Researcher: What is the target, and where is the site?

Modeller: It is an HPt domain-containing protein from Sinirhodobacter, and the sequence may cover just one domain. The site is a mostly helical surface, and the binder is a nanobody.

Researcher: These are the starting sequences, numbered sequentially rather than by an antibody scheme.

Target: MGTVSSIRIEEGVRVDPDRVLRLAARLGRIDAAHLISATRQDLIEQFARIELAVGQGDAGQAAWTAVEVERLADQVGMIGLARVARDLQDCCARDDRPALEAVTARLIRIGERSLSAMGVLAGRRG

Starting nanobody: QVQLVESGGGSVQAGGSLRLSCAASGNIDDNFVIGWFRQGPGKEREGVASILLSKDITYYTDSVKGRFTISQDNAKNTIYLQMNSLKPEDTAMYFCAGMEFNPNTFLDVSEFKYWGRGTQVTVSS

Predicted structure:
Amino acid sequence: MGTVSSIRIEEGVRVDPDRVLRLAARLGRIDAAHLISATRQDLIEQFARIELAVGQGDAGQAAWTAVEVERLADQVGMIGLARVARDLQDCCARDDRPALEAVTARLIRIGERSLSAMGVLAGRRG
Amino acid sequence: QVQLVESGGGSVQAGGSLRLSCAASGNIDDNFVIGWFRQGPGKEREGVASILLSKDITYYTDSVKGRFTISQDNAKNTIYLQMNSLKPEDTAMYFCAGMEFNPNTFLDVSEFKYWGRGTQVTVSS
């Protein structure tokens, strides 16, 4: 039921605010904002690629793309998204199509929520 | 500095099987990809299969799906290509190659930086 993000009805949406602060401390506010914005756009593109690959039955492409989603999510502290991306990789390895479709839907849902949460967090510290 | 040495090539009749090995040594990090490529007579080098070593995630070109399997033995730093149901069209020099992980490509010859010398596979009808 509950999540680390304190949202009792949402699961898997976890964003590490310390990671955003560390990016700003290392890069400066403007460069960190550009990196976060570029990462958000890249993630949106990767979500679309995963949906297409799964729809075409291309589990290899889906797994390859999910590796990048995990890396990008981890880079900006989207812990919940990174975990779902790993789950998707595991589903691809098992060639379990119903599970793959279910986890893909979850990845898109968690991904969109994670992008929204990141936008609010970055704006508040902005 | 990564070194790659292929072995296991040979001649076989159509429908037969061969297993190629790629012995990898040197400074291999977590995001390293090993691929198998082939070059037939008068043709350009093309990708066959690749594997992301840290995740054991594989990719195959369409013409070999279901017939070839790429795998690894981490204890021996060896990557294998099991080739079943071989066809005359599979006749080629086979190369083992390496690159750092790139999300945009799995088998682009231009992205692979390290190359072995190749091993010949000949499939007779």
């Amino acid at each position: 039921m509950g999540t680390v993000s304190s949202i009792r009805i949402e699961e898997g949406v976890r964003v590490d605010p310390d990671r955003v602060l560390r990016l700003a401390a290392r890069l400066g506010r403007i460069d960190a904002a550009h990196l976060i914005s570029a990462t958000r756009q890249d993630l949106i593109e990767q979500f679309a690629r995963i949906e297409l690959a799964v729809g075409q039955g291309d589990a290899g492409q889906a797994a390859w793309t999910a590796v990048e989603v995990e890396r990008l999510a981890d880079q900006v502290g989207m812990i919940g998204l990174a975990r779902v991306a790993r789950d998707l990789q595991d589903c691809c390895a098992r060639d379990d199509r119903p599970a793959l479709e279910a986890v893909t839907a979850r990845l898109i849902r968690i991904g969109e929520r994670s992008l929204s949460a990141m936008g609010v967090l970055a704006g508040r510290r902005g | 500095q990564v070194q790659l040495v292929e072995s296991g090539g040979g001649s076989v009749q159509a429908g037969g099987s061969l297993r190629l090995s790629c012995a990898a040594s040197g400074n291999i990090d977590d995001n390293f990809v090993i691929g198998w490529f082939r070059q037939g007579p008068g043709k350009e080098r093309e990708g066959v299969a690749s594997i992301l070593l840290s995740k054991d995630i594989t990719y195959y070109t369409d013409s070999v799906k279901g017939r070839f399997t790429i795998s690894q033995d981490n204890a021996k730093n060896t990557i294998y290509l099991q080739m079943n149901s071989l066809k005359p069209e599979d006749t080629a020099m086979y190369f083992c190659a390496g690159m750092e992980f790139n999300p945009n490509t799995f088998l682009d010859v231009s992205e692979f930086k390290y190359w072995g010398r190749g091993t010949q596979v000949t499939v007779s009808s």

Modeller: Every structure and outcome here comes from prediction, with nothing measured. Initially, the nanobody's Val33, Leu52, Phe101 and Phe106 gather around target Trp64, while its Lys55 forms a salt bridge with target Glu70.

Researcher: The first round changes the binder with I57S. What happens?

Modeller: It is predicted to diminish binding sharply. Ile57, in CDR2, rests against target Ala63 and Gln89, but with serine no reliable complex emerges. A small polar side chain probably cannot replace that hydrophobic cover.

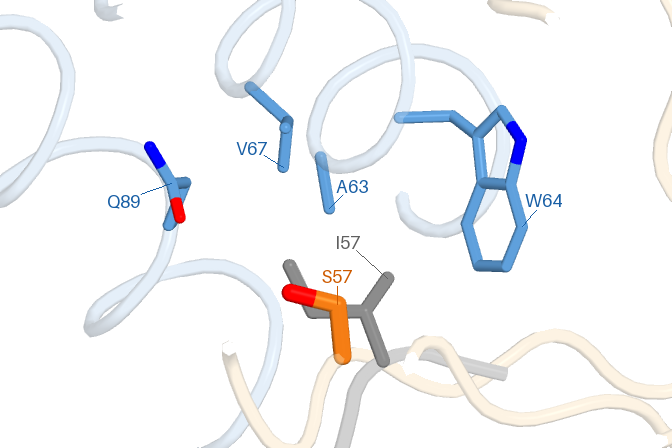
I57S near target Ala63, Trp64, Val67 and Gln89, with the old side chain gray, the new one orange and target residues blue. Here and below, any dashes link polar atoms that lie close in one sampled model; the text follows the consensus of the predictions, so the two can differ.

Researcher: What about P103G with F106L?

Modeller: The pair badly underperforms in silico. In CDR3, Pro103 lies against target Glu68 and hydrogen-bonds through its backbone to Arg49, while Phe106 covers target Gln61 and Trp64. The variant's placement is uncertain. Glycine may loosen the loop and leucine removes an aromatic face, but their effects cannot be separated.

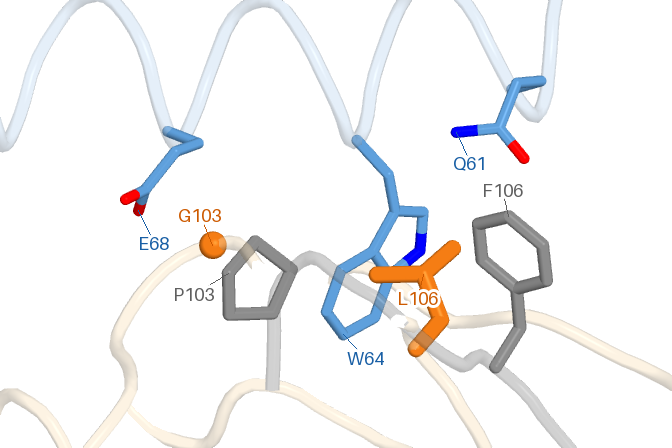
P103G and F106L with target Gln61, Trp64 and Glu68.

Researcher: How does I57Q fare?

Modeller: It is a predicted loss. Isoleucine's contacts with target Ala63 and Gln89 give way to an unsettled arrangement. Glutamine is larger than serine but also polar, suggesting that this spot favors a nonpolar side chain.

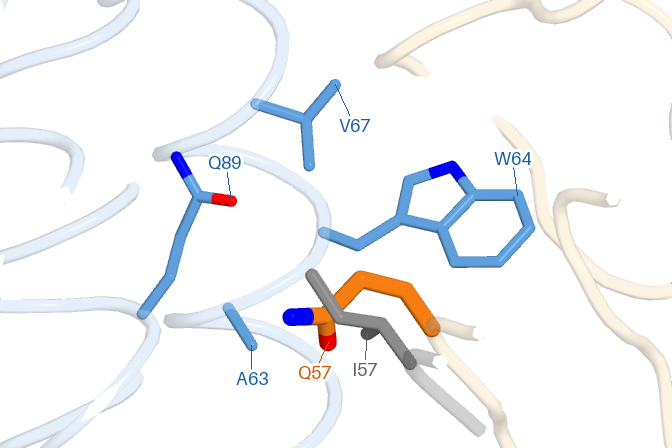
I57Q beside target Ala63, Trp64, Val67 and Gln89.

Researcher: And F101V?

Modeller: That is predicted to be very harmful. Phe101, in CDR3, lies against target Trp64 and Val67, and the valine variant cannot be placed with confidence. Valine is hydrophobic too, so the ring's size or shape probably matters.

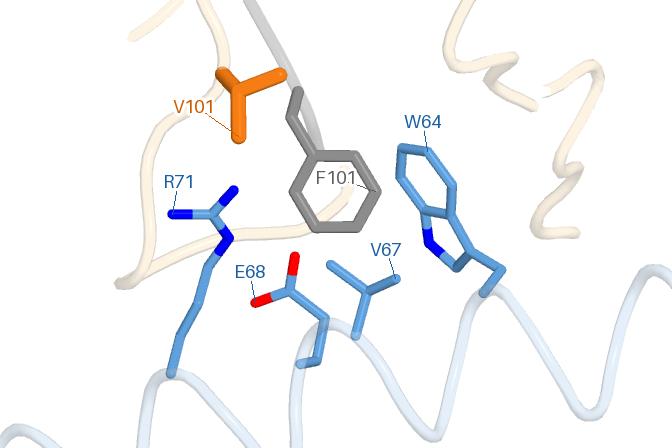
F101V with target Trp64, Val67, Glu68 and Arg71.

Researcher: What does N104Y do?

Modeller: It is predicted to boost binding, and becomes the baseline. Asn104, in CDR3, hydrogen-bonds to target Arg49. Tyrosine instead leans against Arg49 and Glu45 and hydrogen-bonds to Glu45 and Gln46. A long ring with a polar tip seems suited to these residues, whose carbon stems end in polar groups.

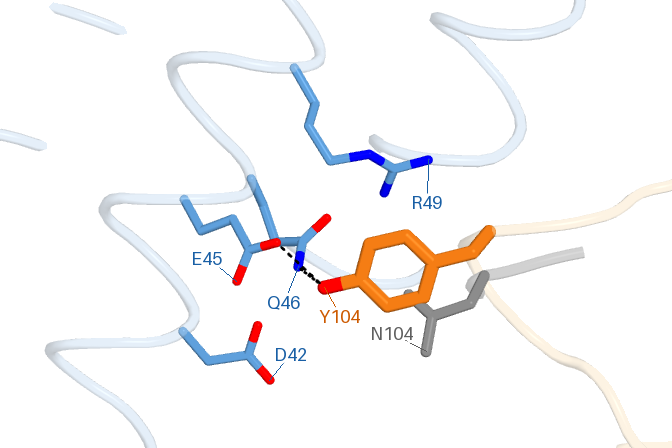
N104Y among target Asp42, Glu45, Gln46 and Arg49.

Researcher: How does Y59F compare with that baseline?

Modeller: It underperforms in silico. Either ring at this CDR2 position sits against target Gly60, so the contacts do not explain why losing the hydroxyl matters.

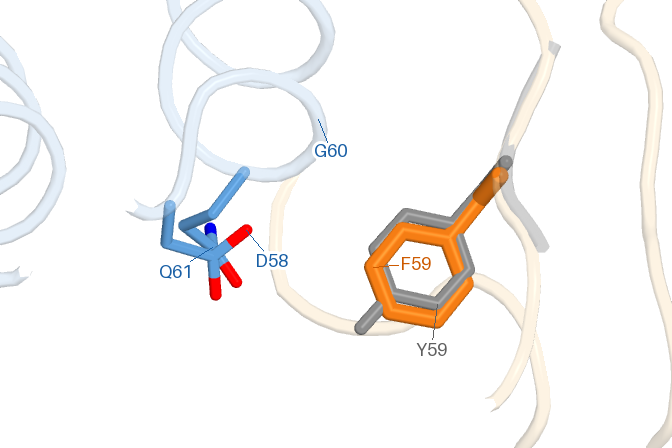
Y59F beside target Asp58, Gly60 and Gln61.

Researcher: What comes of P103R?

Modeller: A large predicted loss. Proline meets target Glu68 and Arg49, whereas arginine leaves the binder without a dependable position. Like glycine earlier, it gives up proline's backbone constraint, which may shape the loop. Its positive charge could also sit poorly near target Arg49.

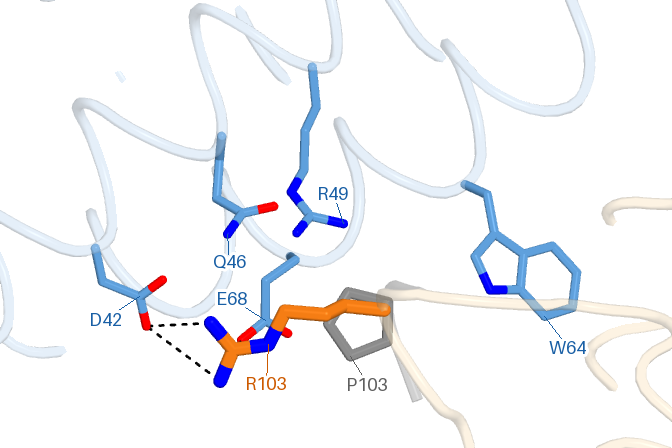
P103R with target Asp42, Gln46, Arg49, Trp64 and Glu68.

Researcher: And the round with F101K?

Modeller: Binding is predicted to diminish greatly. Without the ring against target Trp64 and Val67, the complex is again poorly defined. Flexible, charged lysine presumably lacks the broad nonpolar face that valine also fails to supply.

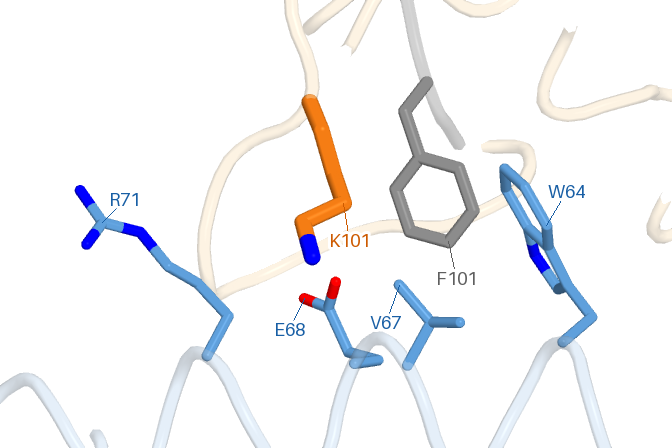
F101K near target Trp64, Val67, Glu68 and Arg71.

Researcher: What is the outcome for I57V?

Modeller: It outperforms the baseline in silico and is carried forward. Where isoleucine meets target Ala63 and Gln89, valine meets Ala63, Trp64 and Val67, although binder Leu52 loses touch with Trp64. Unlike serine and glutamine, valine stays branched and hydrophobic, and being shorter than isoleucine may let it settle closer.

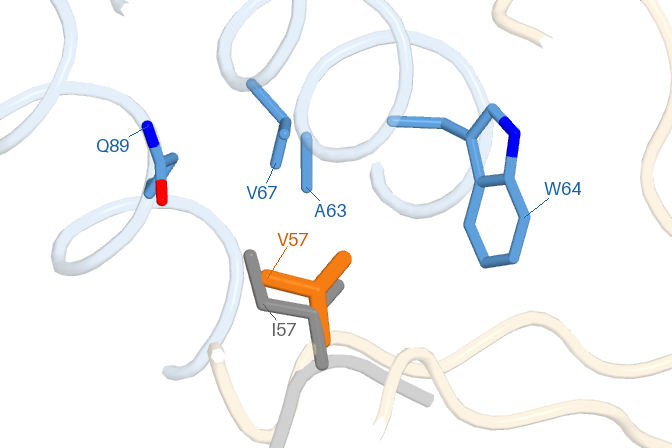
I57V against target Ala63, Trp64, Val67 and Gln89.

Researcher: What about Y59H together with F101D?

Modeller: The combination is predicted to be severely harmful. In the baseline, Tyr59 now touches target Gly60, Gln61 and Trp64, and Phe101 covers Trp64 and Val67. The variant yields no trustworthy arrangement. A charge replacing Phe101 is a plausible cause, given earlier rounds, but histidine may contribute too.

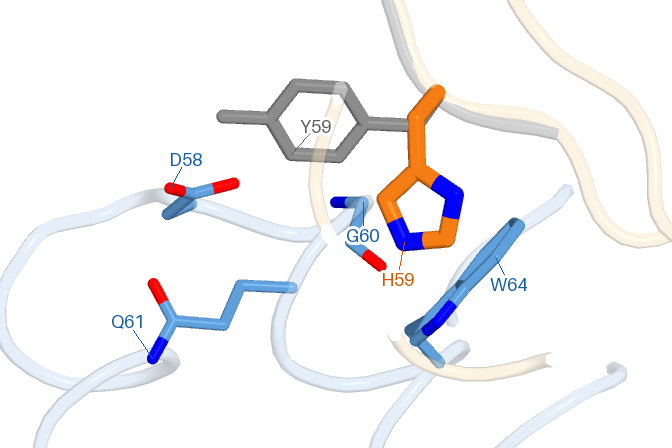
Y59H, with the variant laid onto the earlier design's pose, near target Asp58, Gly60, Gln61 and Trp64.

Researcher: How does Y104F do?

Modeller: It underperforms by a wide margin in silico. Phenylalanine still leans on target Arg49, but loses tyrosine's hydrogen bonds to Glu45 and Gln46 and its packing against Glu45. Only the hydroxyl differs, so that group appears central to tyrosine's advantage.

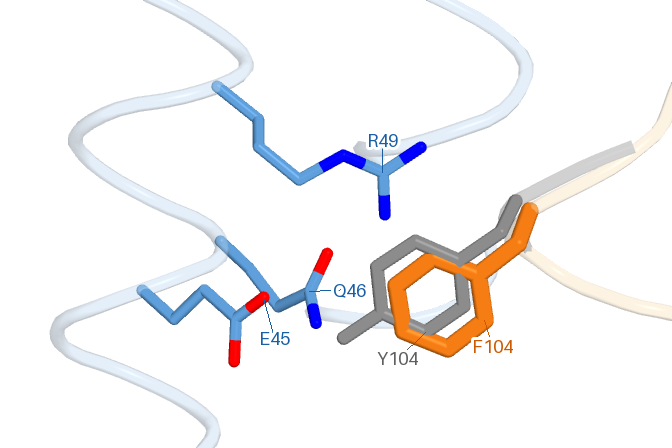
Y104F with target Glu45, Gln46 and Arg49.

Researcher: And F106Y?

Modeller: It is predicted to be harmless, with no clear gain, so the baseline keeps Phe106. Tyrosine preserves the contacts with target Gln61 and Trp64 and adds a hydrogen bond to Arg49. That bond may merely repay the cost of taking the polar groups out of water.

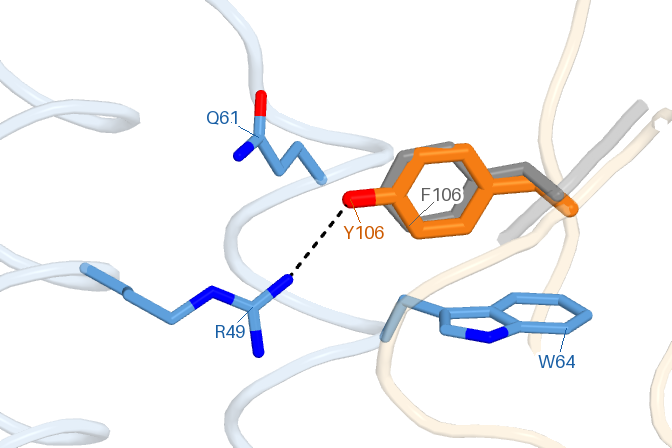
F106Y beside target Arg49, Gln61 and Trp64.

Researcher: What happens with T105I and E111K?

Modeller: Together they are predicted to be helpful, and both enter the baseline. Position 105 keeps its backbone hydrogen bond to target Trp64, while neither glutamate nor lysine at 111 consistently reaches the target. The contacts do not account for the gain, and neither CDR3 change can be credited alone.

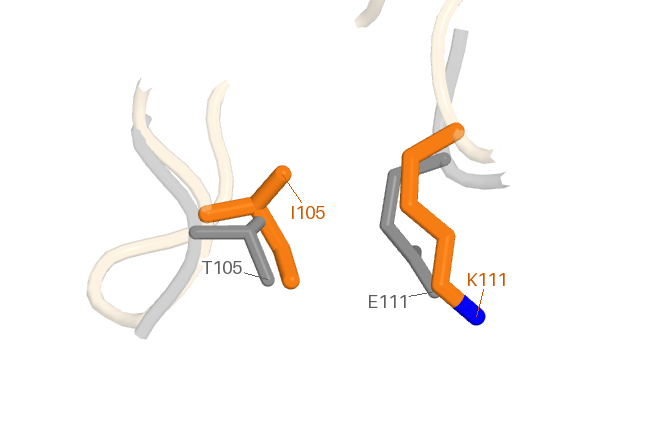
T105I and E111K, with no target residue close enough to be drawn.

Researcher: What about N31D with N102D?

Modeller: Predicted binding is essentially unchanged, and neither is kept. In CDR1, Asn31 has no lasting target contact, while Asp31 forms a salt bridge with target Arg71. In CDR3, position 102 retains its backbone hydrogen bond to target Trp64. The bridge may be worth little, or Asp102 may offset it.

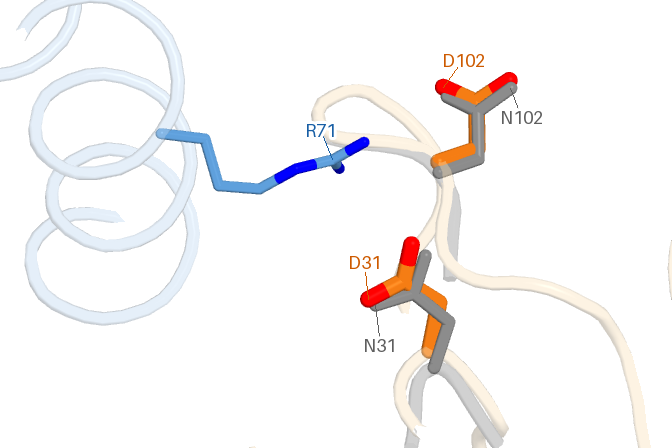
N102D and N31D with target Arg71.

Researcher: And I51F?

Modeller: It brings a heavy predicted loss. Both side chains at this CDR2 position only graze target Trp64, and binder Asn31 even gains a hydrogen bond to target Arg71. The contacts leave the loss unexplained, though the larger ring might disturb the nanobody's own packing.

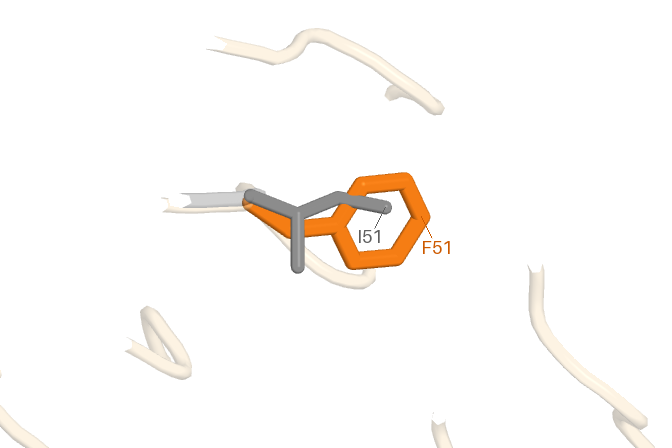
I51F, with no target residue near enough to be drawn.

Researcher: Which design is best overall?

Modeller: The one carrying I57V, N104Y, T105I and E111K. It far outperforms the start in silico, with a confidently predicted interface.

Final nanobody: QVQLVESGGGSVQAGGSLRLSCAASGNIDDNFVIGWFRQGPGKEREGVASILLSKDVTYYTDSVKGRFTISQDNAKNTIYLQMNSLKPEDTAMYFCAGMEFNPYIFLDVSKFKYWGRGTQVTVSS

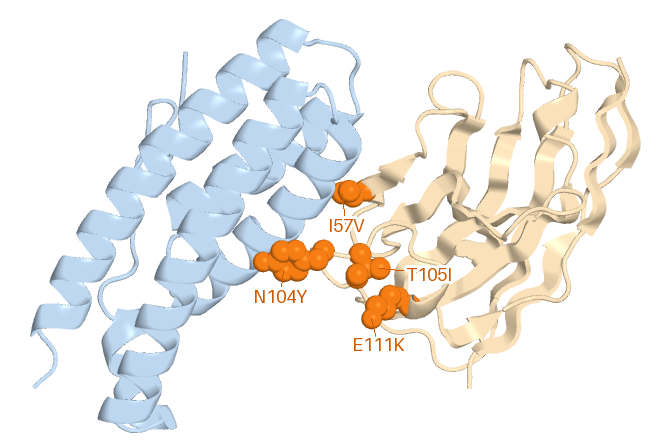
The whole final complex, with the target pale blue, the binder pale orange and side chains differing from the start as orange spheres.

Researcher: So what does this target want from a binder?

Modeller: The predictions favor hydrophobic cover around target Trp64 and Val67, with polar partners alongside. On the binder, that means aromatic Phe101, compact Val57, Tyr59 with its hydroxyl, and phenylalanine or tyrosine at 106, supported by Val33 and Leu52. Tyr104 supplies hydrogen bonds to target Glu45 and Gln46, and Lys55 pairs with target Glu70. Pro103 seems worth keeping, the backbone at 102 and 105 bonds to target Trp64, and Ile105 with Lys111 is favored as a pair.

The predictions discourage polar side chains at binder position 57, small or charged ones at 101, arginine at 103, phenylalanine at 51, and removing either hydroxyl at 59 or 104. An extra hydrogen bond or salt bridge does not guarantee a predicted gain.